User: The target is a head-to-tail connector protein, with this sequence: MTAHGTRSRQELILAELARANETIRRHDAIVTADDDGESFSYVDPSKLPEDFLEYYAGLRTTAYAFGVPL
The starting binder is a nanobody: QVQLQESGGGLVQAGGSLRLSCTTSGFTFDYYIISWFRQAPGEEREFVGAIRRSSGDTDYADSVKGRFTISRDNAKNTFYLQMNSLKTEDTAVYYCARRDILRLGPPLEVWGQGTQVTVSS

Predicted structure:
Amino acid sequence: MTAHGTRSRQELILAELARANETIRRHDAIVTADDDGESFSYVDPSKLPEDFLEYYAGLRTTAYAFGVPL
Amino acid sequence: QVQLQESGGGLVQAGGSLRLSCTTSGFTFDYYIISWFRQAPGEEREFVGAIRRSSGDTDYADSVKGRFTISRDNAKNTFYLQMNSLKTEDTAVYYCARRDILRLGPPLEVWGQGTQVTVSS
Repeated sequence: MTAHGTRSRQELILAELARANETIRRHDAIVTADDDGESFSYVDPSKLPEDFLEYYAGLRTTAYAFGVPL
Repeated sequence: QVQLQESGGGLVQAGGSLRLSCTTSGFTFDYYIISWFRQAPGEEREFVGAIRRSSGDTDYADSVKGRFTISRDNAKNTFYLQMNSLKTEDTAVYYCARRDILRLGPPLEVWGQGTQVTVSS
């Protein structure tokens, strides 16, 4: 065990993101779009329950605030 | 492409009120955050407050709580910063920024060009 164990908040957020991303993947909800010649990916909200989307939006907001890669 | 335009800035006396507007267009999902920031000359950009488009939930910096209110008109894709009890310390260029929560990859935020607010004593 490390005395400097540690970024447990970021690790918890990462784990929660991984679980949310698995749900998103199971619903086949990641879509690629083109915006002014630039390709990007997004989560299609029509493929997921509204309560999950609010949870996921909050999770990503928290992850961004803590510097966790999205 | 996402676009933002601020308006409503101007000169106002201390103790007065001013309402800023931020209108957004482009990528049309309801899952984004509008944030207000301000920057005075020679200072770093300071968070003022934010609103989630979908829920209407708001958050504010301590320095403006009780004086500033963020609201939305979803039909017009427009967000407002109502600033009351203004102080000379509120003088700054005010920016809105949009972050699409469901969009992945860079860039994560888009910024408007800013609108000047000047509070005179």
How does it sit on the target?

Advisor: None of these binders has been made or tested, so all structures and outcomes are predictions. Numbering is sequential along each chain, without an antibody scheme.

In the binder's CDR3, L102 and L104 form backbone hydrogen bonds with target V43 and S41, while the backbones of I101 and R103 bond to target R60. Binder R99 and E109 meet target Y64. CDR1 lays F27, F29 and Y31 across the target's F40, Y42, P45 and L53, and CDR2 reaches target E54 through R52 and S54.

User: In the first round, how does R52F/R99Y alter the way the binder recognises the target?

Advisor: Predicted recognition is about unchanged. Binder position 52 trades a salt bridge with target E54 for contact with T61. Y99 keeps target Y64 and adds L70, and binder F29 picks up target F40. The gains and the loss may cancel. The starting design remains the current lead.

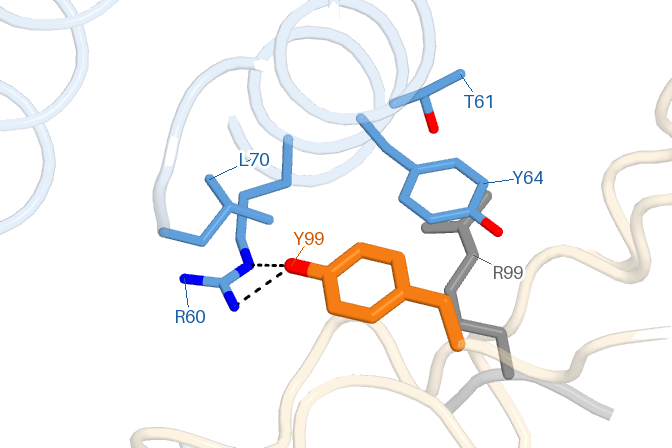
R99Y, with the old side chain gray, the new one orange, and target R60, T61, Y64 and L70 blue. These views use one predicted model apiece and draw its polar contacts as dashes; the text follows the consensus of the predictions, so the two can differ.

User: Tell me whether the Y31K/R103Y variant gains or loses affinity.

Advisor: It loses a great deal of predicted affinity and is dropped. In the current lead, Y31 rests against target L53 and R103 against target F40. The variant cannot be placed reliably, so its contacts offer no explanation.

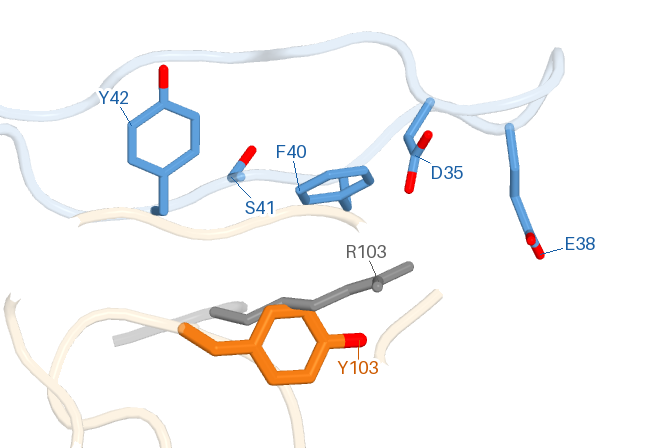
R103Y beside target D35, E38, F40, S41 and Y42.

User: Explain how I33L/R99Y changes binding.

Advisor: It boosts predicted binding and becomes the current lead. Binder L33 keeps target T61 and adds Y64, while Y99 again spans target Y64 and L70. An aromatic ring plausibly suits this hydrophobic patch better than arginine. Still, R99Y brings no net gain alongside R52F, and neither mutation here can claim sole credit.

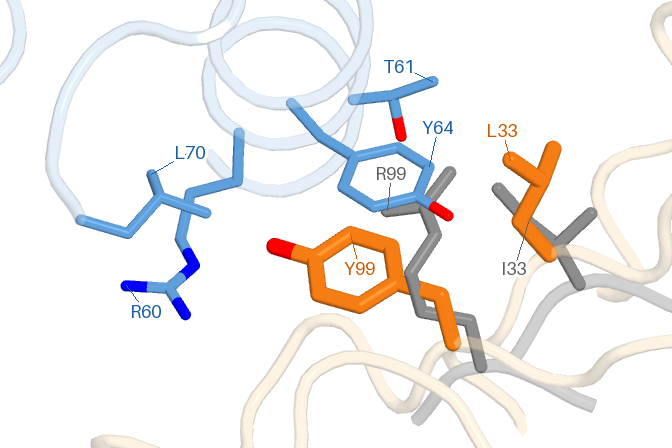
R99Y and I33L with target R60, T61, Y64 and L70.

User: How does R103T alter recognition?

Advisor: Modelled recognition worsens, so R103 stays. Threonine preserves the backbone hydrogen bond to target R60 but loses target F40, probably because it is too short to lie along that ring as arginine does.

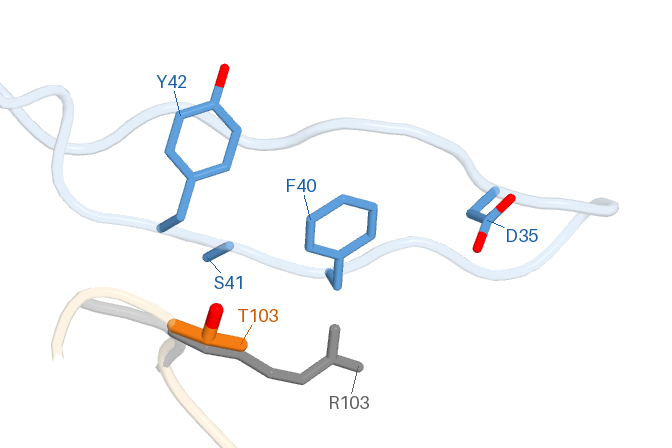
R103T near target D35, F40, S41 and Y42.

User: Does the S55N variant gain or lose affinity?

Advisor: Neither; predicted affinity is about the same. Binder S55 has no stable partner, and asparagine only grazes target E54, while binder Y31 loses a contact with target P45. Position 55 seems peripheral, and the mutation is not kept.

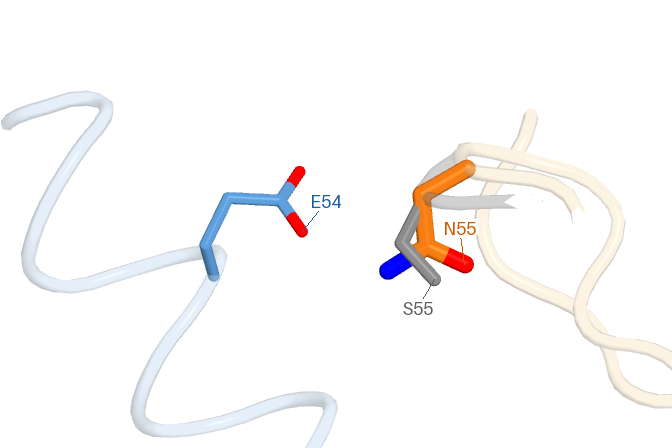
S55N next to target E54.

User: What does S55H/R103L/L104V do to binding?

Advisor: It sharply erodes computed binding, and the current lead stands. H55 gains contact with target E54, and L103 retains both target F40 and the backbone bond to R60. V104 still holds target S41 and Y42 but gives up I30 and V43. The shorter valine may leave a hydrophobic gap, although the other mutations could also contribute.

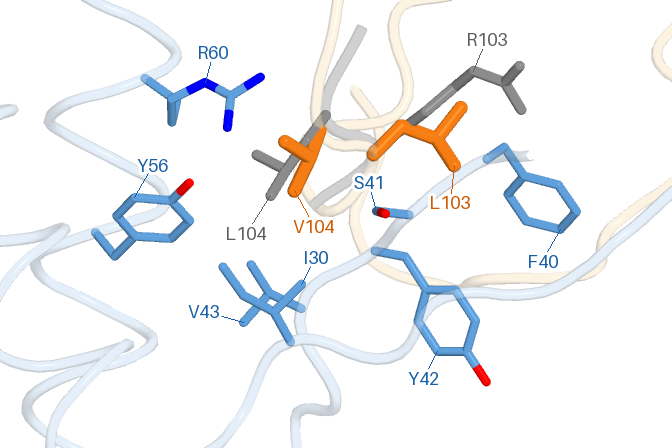
L104V and R103L among target I30, F40, S41, Y42, V43, Y56 and R60.

User: How does S54R affect recognition of the target?

Advisor: Recognition is predicted to improve, making this the current lead. By this round the binder's serine has no lasting contact, whereas arginine forms salt bridges with target E50 and E54. Its length and positive charge likely suit that acidic patch. Binder Q1 also regains a backbone hydrogen bond to target D35, present in the starting design.

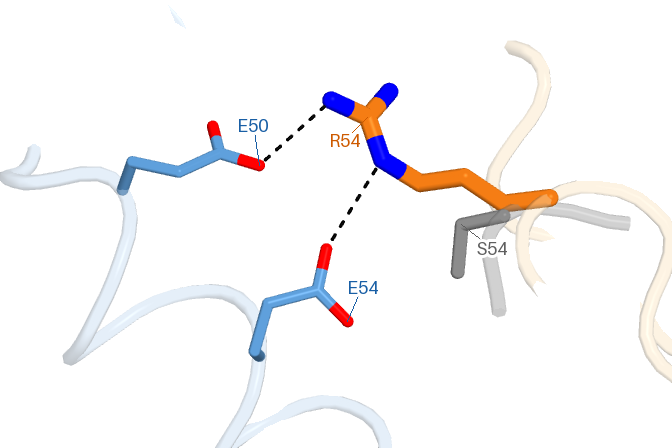
S54R with target E50 and E54.

User: Tell me whether R54S/L104T gains or loses affinity.

Advisor: It loses predicted affinity and is set aside. Serine gives up those salt bridges. T104 adds a hydrogen bond to the backbone of target S41 but, like valine, loses target I30 and V43. Elsewhere, binder Y99 settles against target R60, while binder Y31 and L108 leave target P45 and Y64, respectively. Undoing S54R probably costs something, so threonine's share is uncertain.

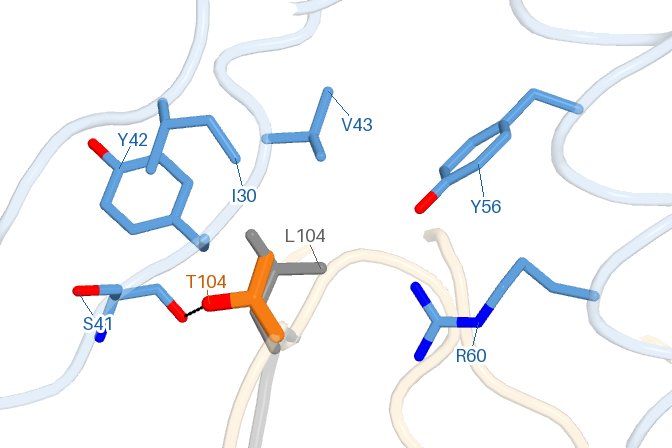
L104T among target I30, S41, Y42, V43, Y56 and R60.

User: Briefly, how does Y99D/D100Q change binding?

Advisor: It severely erodes predicted binding and is not kept. Binder Y99 hydrogen-bonds to target R60 and covers Y64 and L70, while D100 has no consistent target partner. No dependable arrangement emerges for the variant, so it is only an inference that a small, charged aspartate fits that patch poorly.

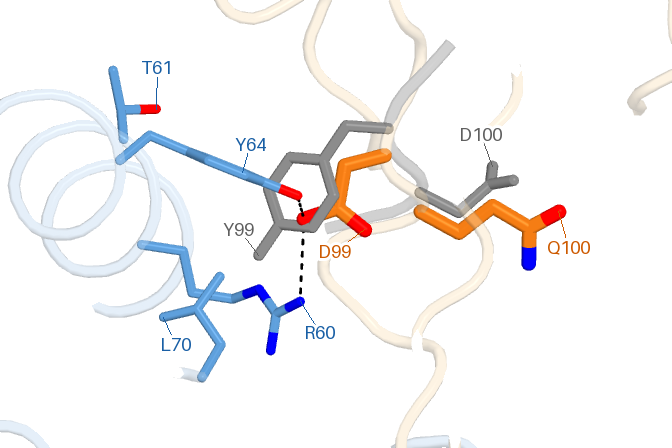
Y99D and D100Q with target R60, T61, Y64 and L70.

User: How does R52K/Y99F/L108T alter recognition?

Advisor: Modelled recognition improves, and all three mutations enter the current lead. K52 gives up arginine's salt bridge to target E54 and its contact with A57, merely brushing T61. F99 lacks tyrosine's hydrogen bond but lies against target R60, Y64 and L70. T108 touches target Y64, as leucine does. Binder L102 gains target L53, and binder L33 loses target T61. A better nonpolar fit may outweigh the lost polar bonds, but no mutation is isolated.

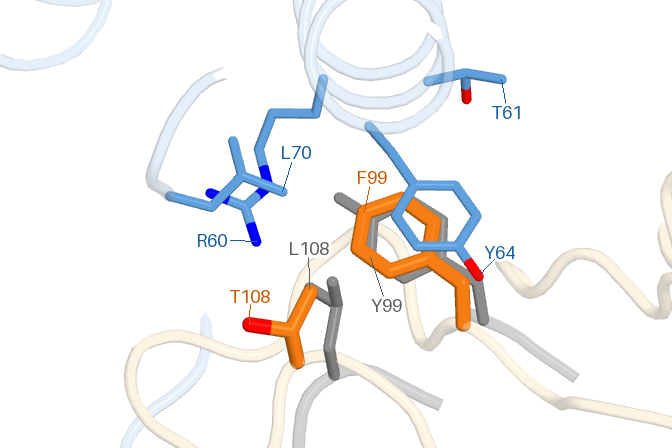
Y99F and L108T beside target R60, T61, Y64 and L70.

User: Does F27V/L102F gain or lose affinity?

Advisor: It is expected to lose affinity, so the current lead holds. Binder F27 spans target A33, D35, F40 and Y42, and valine holds none of them steadily. F102 keeps leucine's contacts and adds target A57. That points toward the missing ring at 27, though extra bulk at 102 may carry its own cost.

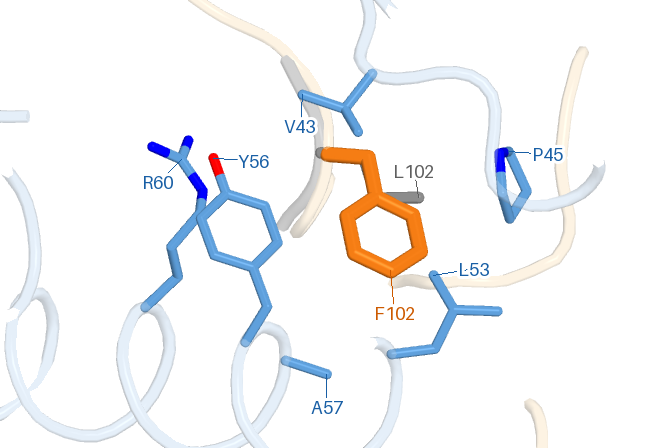
L102F among target V43, P45, L53, Y56, A57 and R60.

User: Explain how F99V/R103I changes binding.

Advisor: It greatly erodes modelled binding and is dropped. V99 keeps target Y64 but loses R60 and L70. In the current lead, R103 forms a salt bridge with target E38 and leans on F40; isoleucine retains only the backbone bond to target R60. Binder Y31 shifts from target P45 to A57, binder L33 regains target T61, and T108 leaves target Y64. Both new side chains seem to lack the necessary reach.

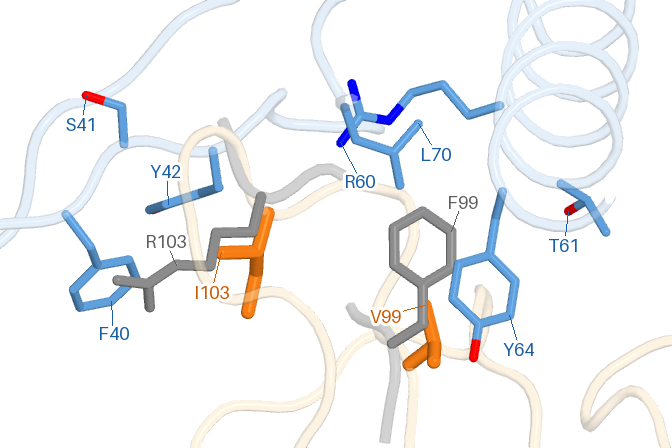
R103I and F99V with target F40, S41, Y42, R60, T61, Y64 and L70.

User: How does E109P alter the way the binder recognises the target?

Advisor: Predicted recognition becomes far worse, so E109 stays. Either residue touches target Y64, but with proline the neighbouring T108 loses that contact. This small change hardly explains so large a drop; proline's restricted backbone may distort the loop.

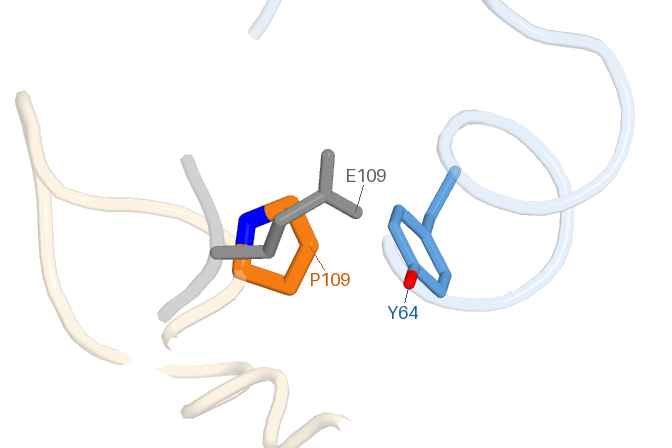
E109P next to target Y64.

User: Tell me whether F99V/I101W/R103S gains or loses affinity.

Advisor: It loses heavily in computed affinity and is discarded. The original residues all engage target R60, with F99 also on target Y64 and L70, I101 on A57, and R103 on E38 and F40. The variant has no trustworthy placement, so lost reach and crowding by tryptophan are only possibilities.

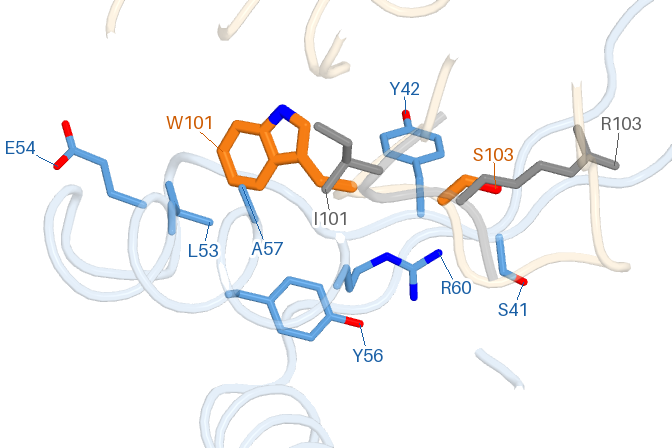
I101W and R103S with target S41, Y42, L53, E54, Y56, A57 and R60.

User: What does G26D/T108W do to binding?

Advisor: It strongly erodes predicted binding, and neither mutation is kept. Binder position 26 has no regular target contact before or after. W108 meets target L70 in place of Y64. The large ring may fit poorly, or losing glycine may strain CDR1; the contacts do not settle which.

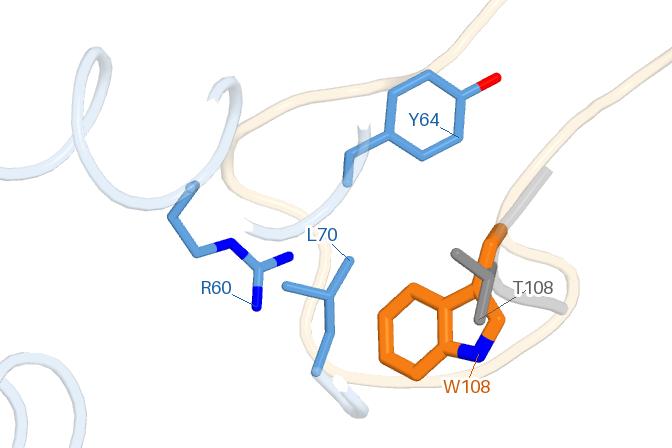
T108W near target R60, Y64 and L70.

User: How does F27G/Y31N/L102R affect recognition?

Advisor: Modelled recognition worsens greatly, leaving the current lead in place. The binder loses F27's ring against target F40 and Y42, and Y31's against target P45 and L53. It also puts a charge where L102 nestles among target V43, P45, L53 and Y56. Lost hydrophobic contact is a likely cause, but the variant's position is too uncertain to confirm it.

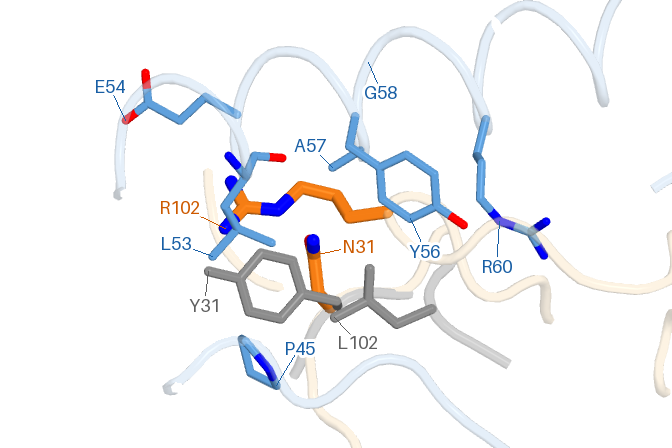
L102R and Y31N, laid onto the earlier design's pose, with target P45, L53, E54, Y56, A57, G58 and R60.

User: Does R103S alone gain or lose affinity?

Advisor: It loses much of its predicted affinity, so arginine stays. Serine keeps the backbone bond to target R60 but loses both the salt bridge to target E38 and the contact with F40. As a lone mutation, it suggests that the side chain matters well beyond the backbone bond.

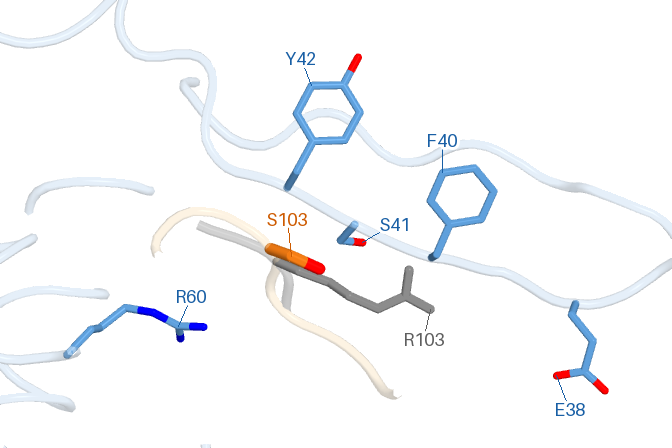
R103S beside target E38, F40, S41, Y42 and R60.

User: How does E109F change binding?

Advisor: It steeply erodes computed binding and is not kept. Phenylalanine still touches target Y64, but binder L33 and F99 both lose that residue, and L102 loses target L53. Binder R54 regains a salt bridge to target E50, evidently too little to compensate. Together with proline, this suggests that glutamate helps the surrounding binder residues settle around target Y64.

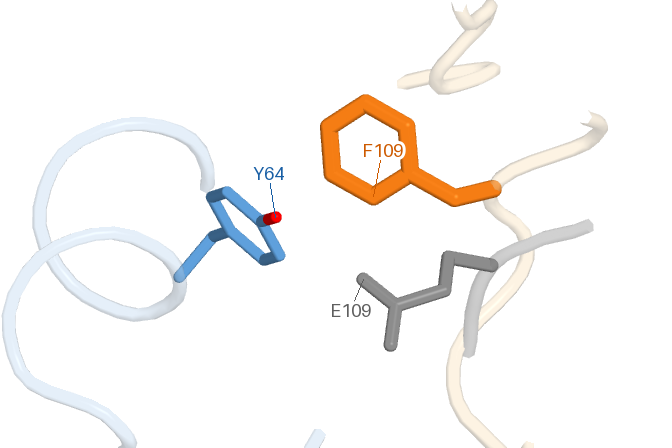
E109F next to target Y64.

User: Which design is best overall?

Advisor: The current lead, carrying I33L/R52K/S54R/R99F/L108T relative to the start, is predicted to bind far better than the starting design, and its interface is modelled with confidence.

Its sequence is: QVQLQESGGGLVQAGGSLRLSCTTSGFTFDYYLISWFRQAPGEEREFVGAIKRRSGDTDYADSVKGRFTISRDNAKNTFYLQMNSLKTEDTAVYYCARFDILRLGPPTEVWGQGTQVTVSS

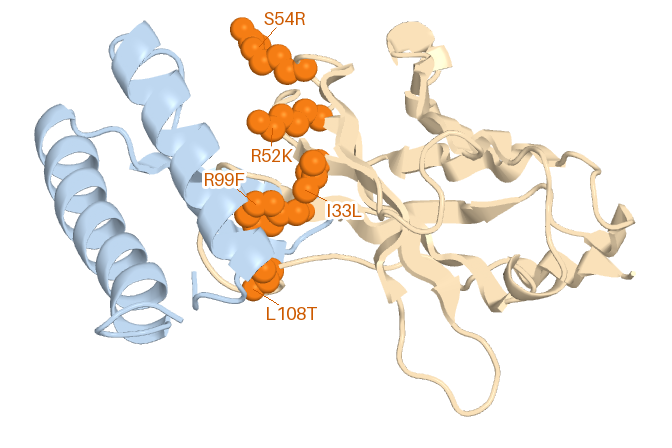
The whole final complex, with the target pale blue, the binder pale orange, and side chains that differ from the start as orange spheres.

User: What does this target want from a binder?

Advisor: The predictions favor a CDR3 whose backbone pairs with target S41 and V43 and bonds to target R60. Leucines at binder 102 and 104 fill the adjoining hydrophobic surface, and arginine at 103, the best supported choice there, reaches target E38 and F40. Around target Y64, they favor an aromatic ring at binder 99, accompanied by L33, T108 and E109. In CDR1, aromatic F27, F29 and Y31 cover the target's surface around F40, Y42, P45 and L53. Arginine is also favored over serine at binder 54, although its salt bridges do not persist in the final model.

They disfavor shortening binder R103 or replacing E109 with proline or phenylalanine. Less directly, since these mutations come in combinations, they also argue against removing the CDR1 rings, small residues at 99 or 104, a charge at 102, and tryptophan at 101 or 108.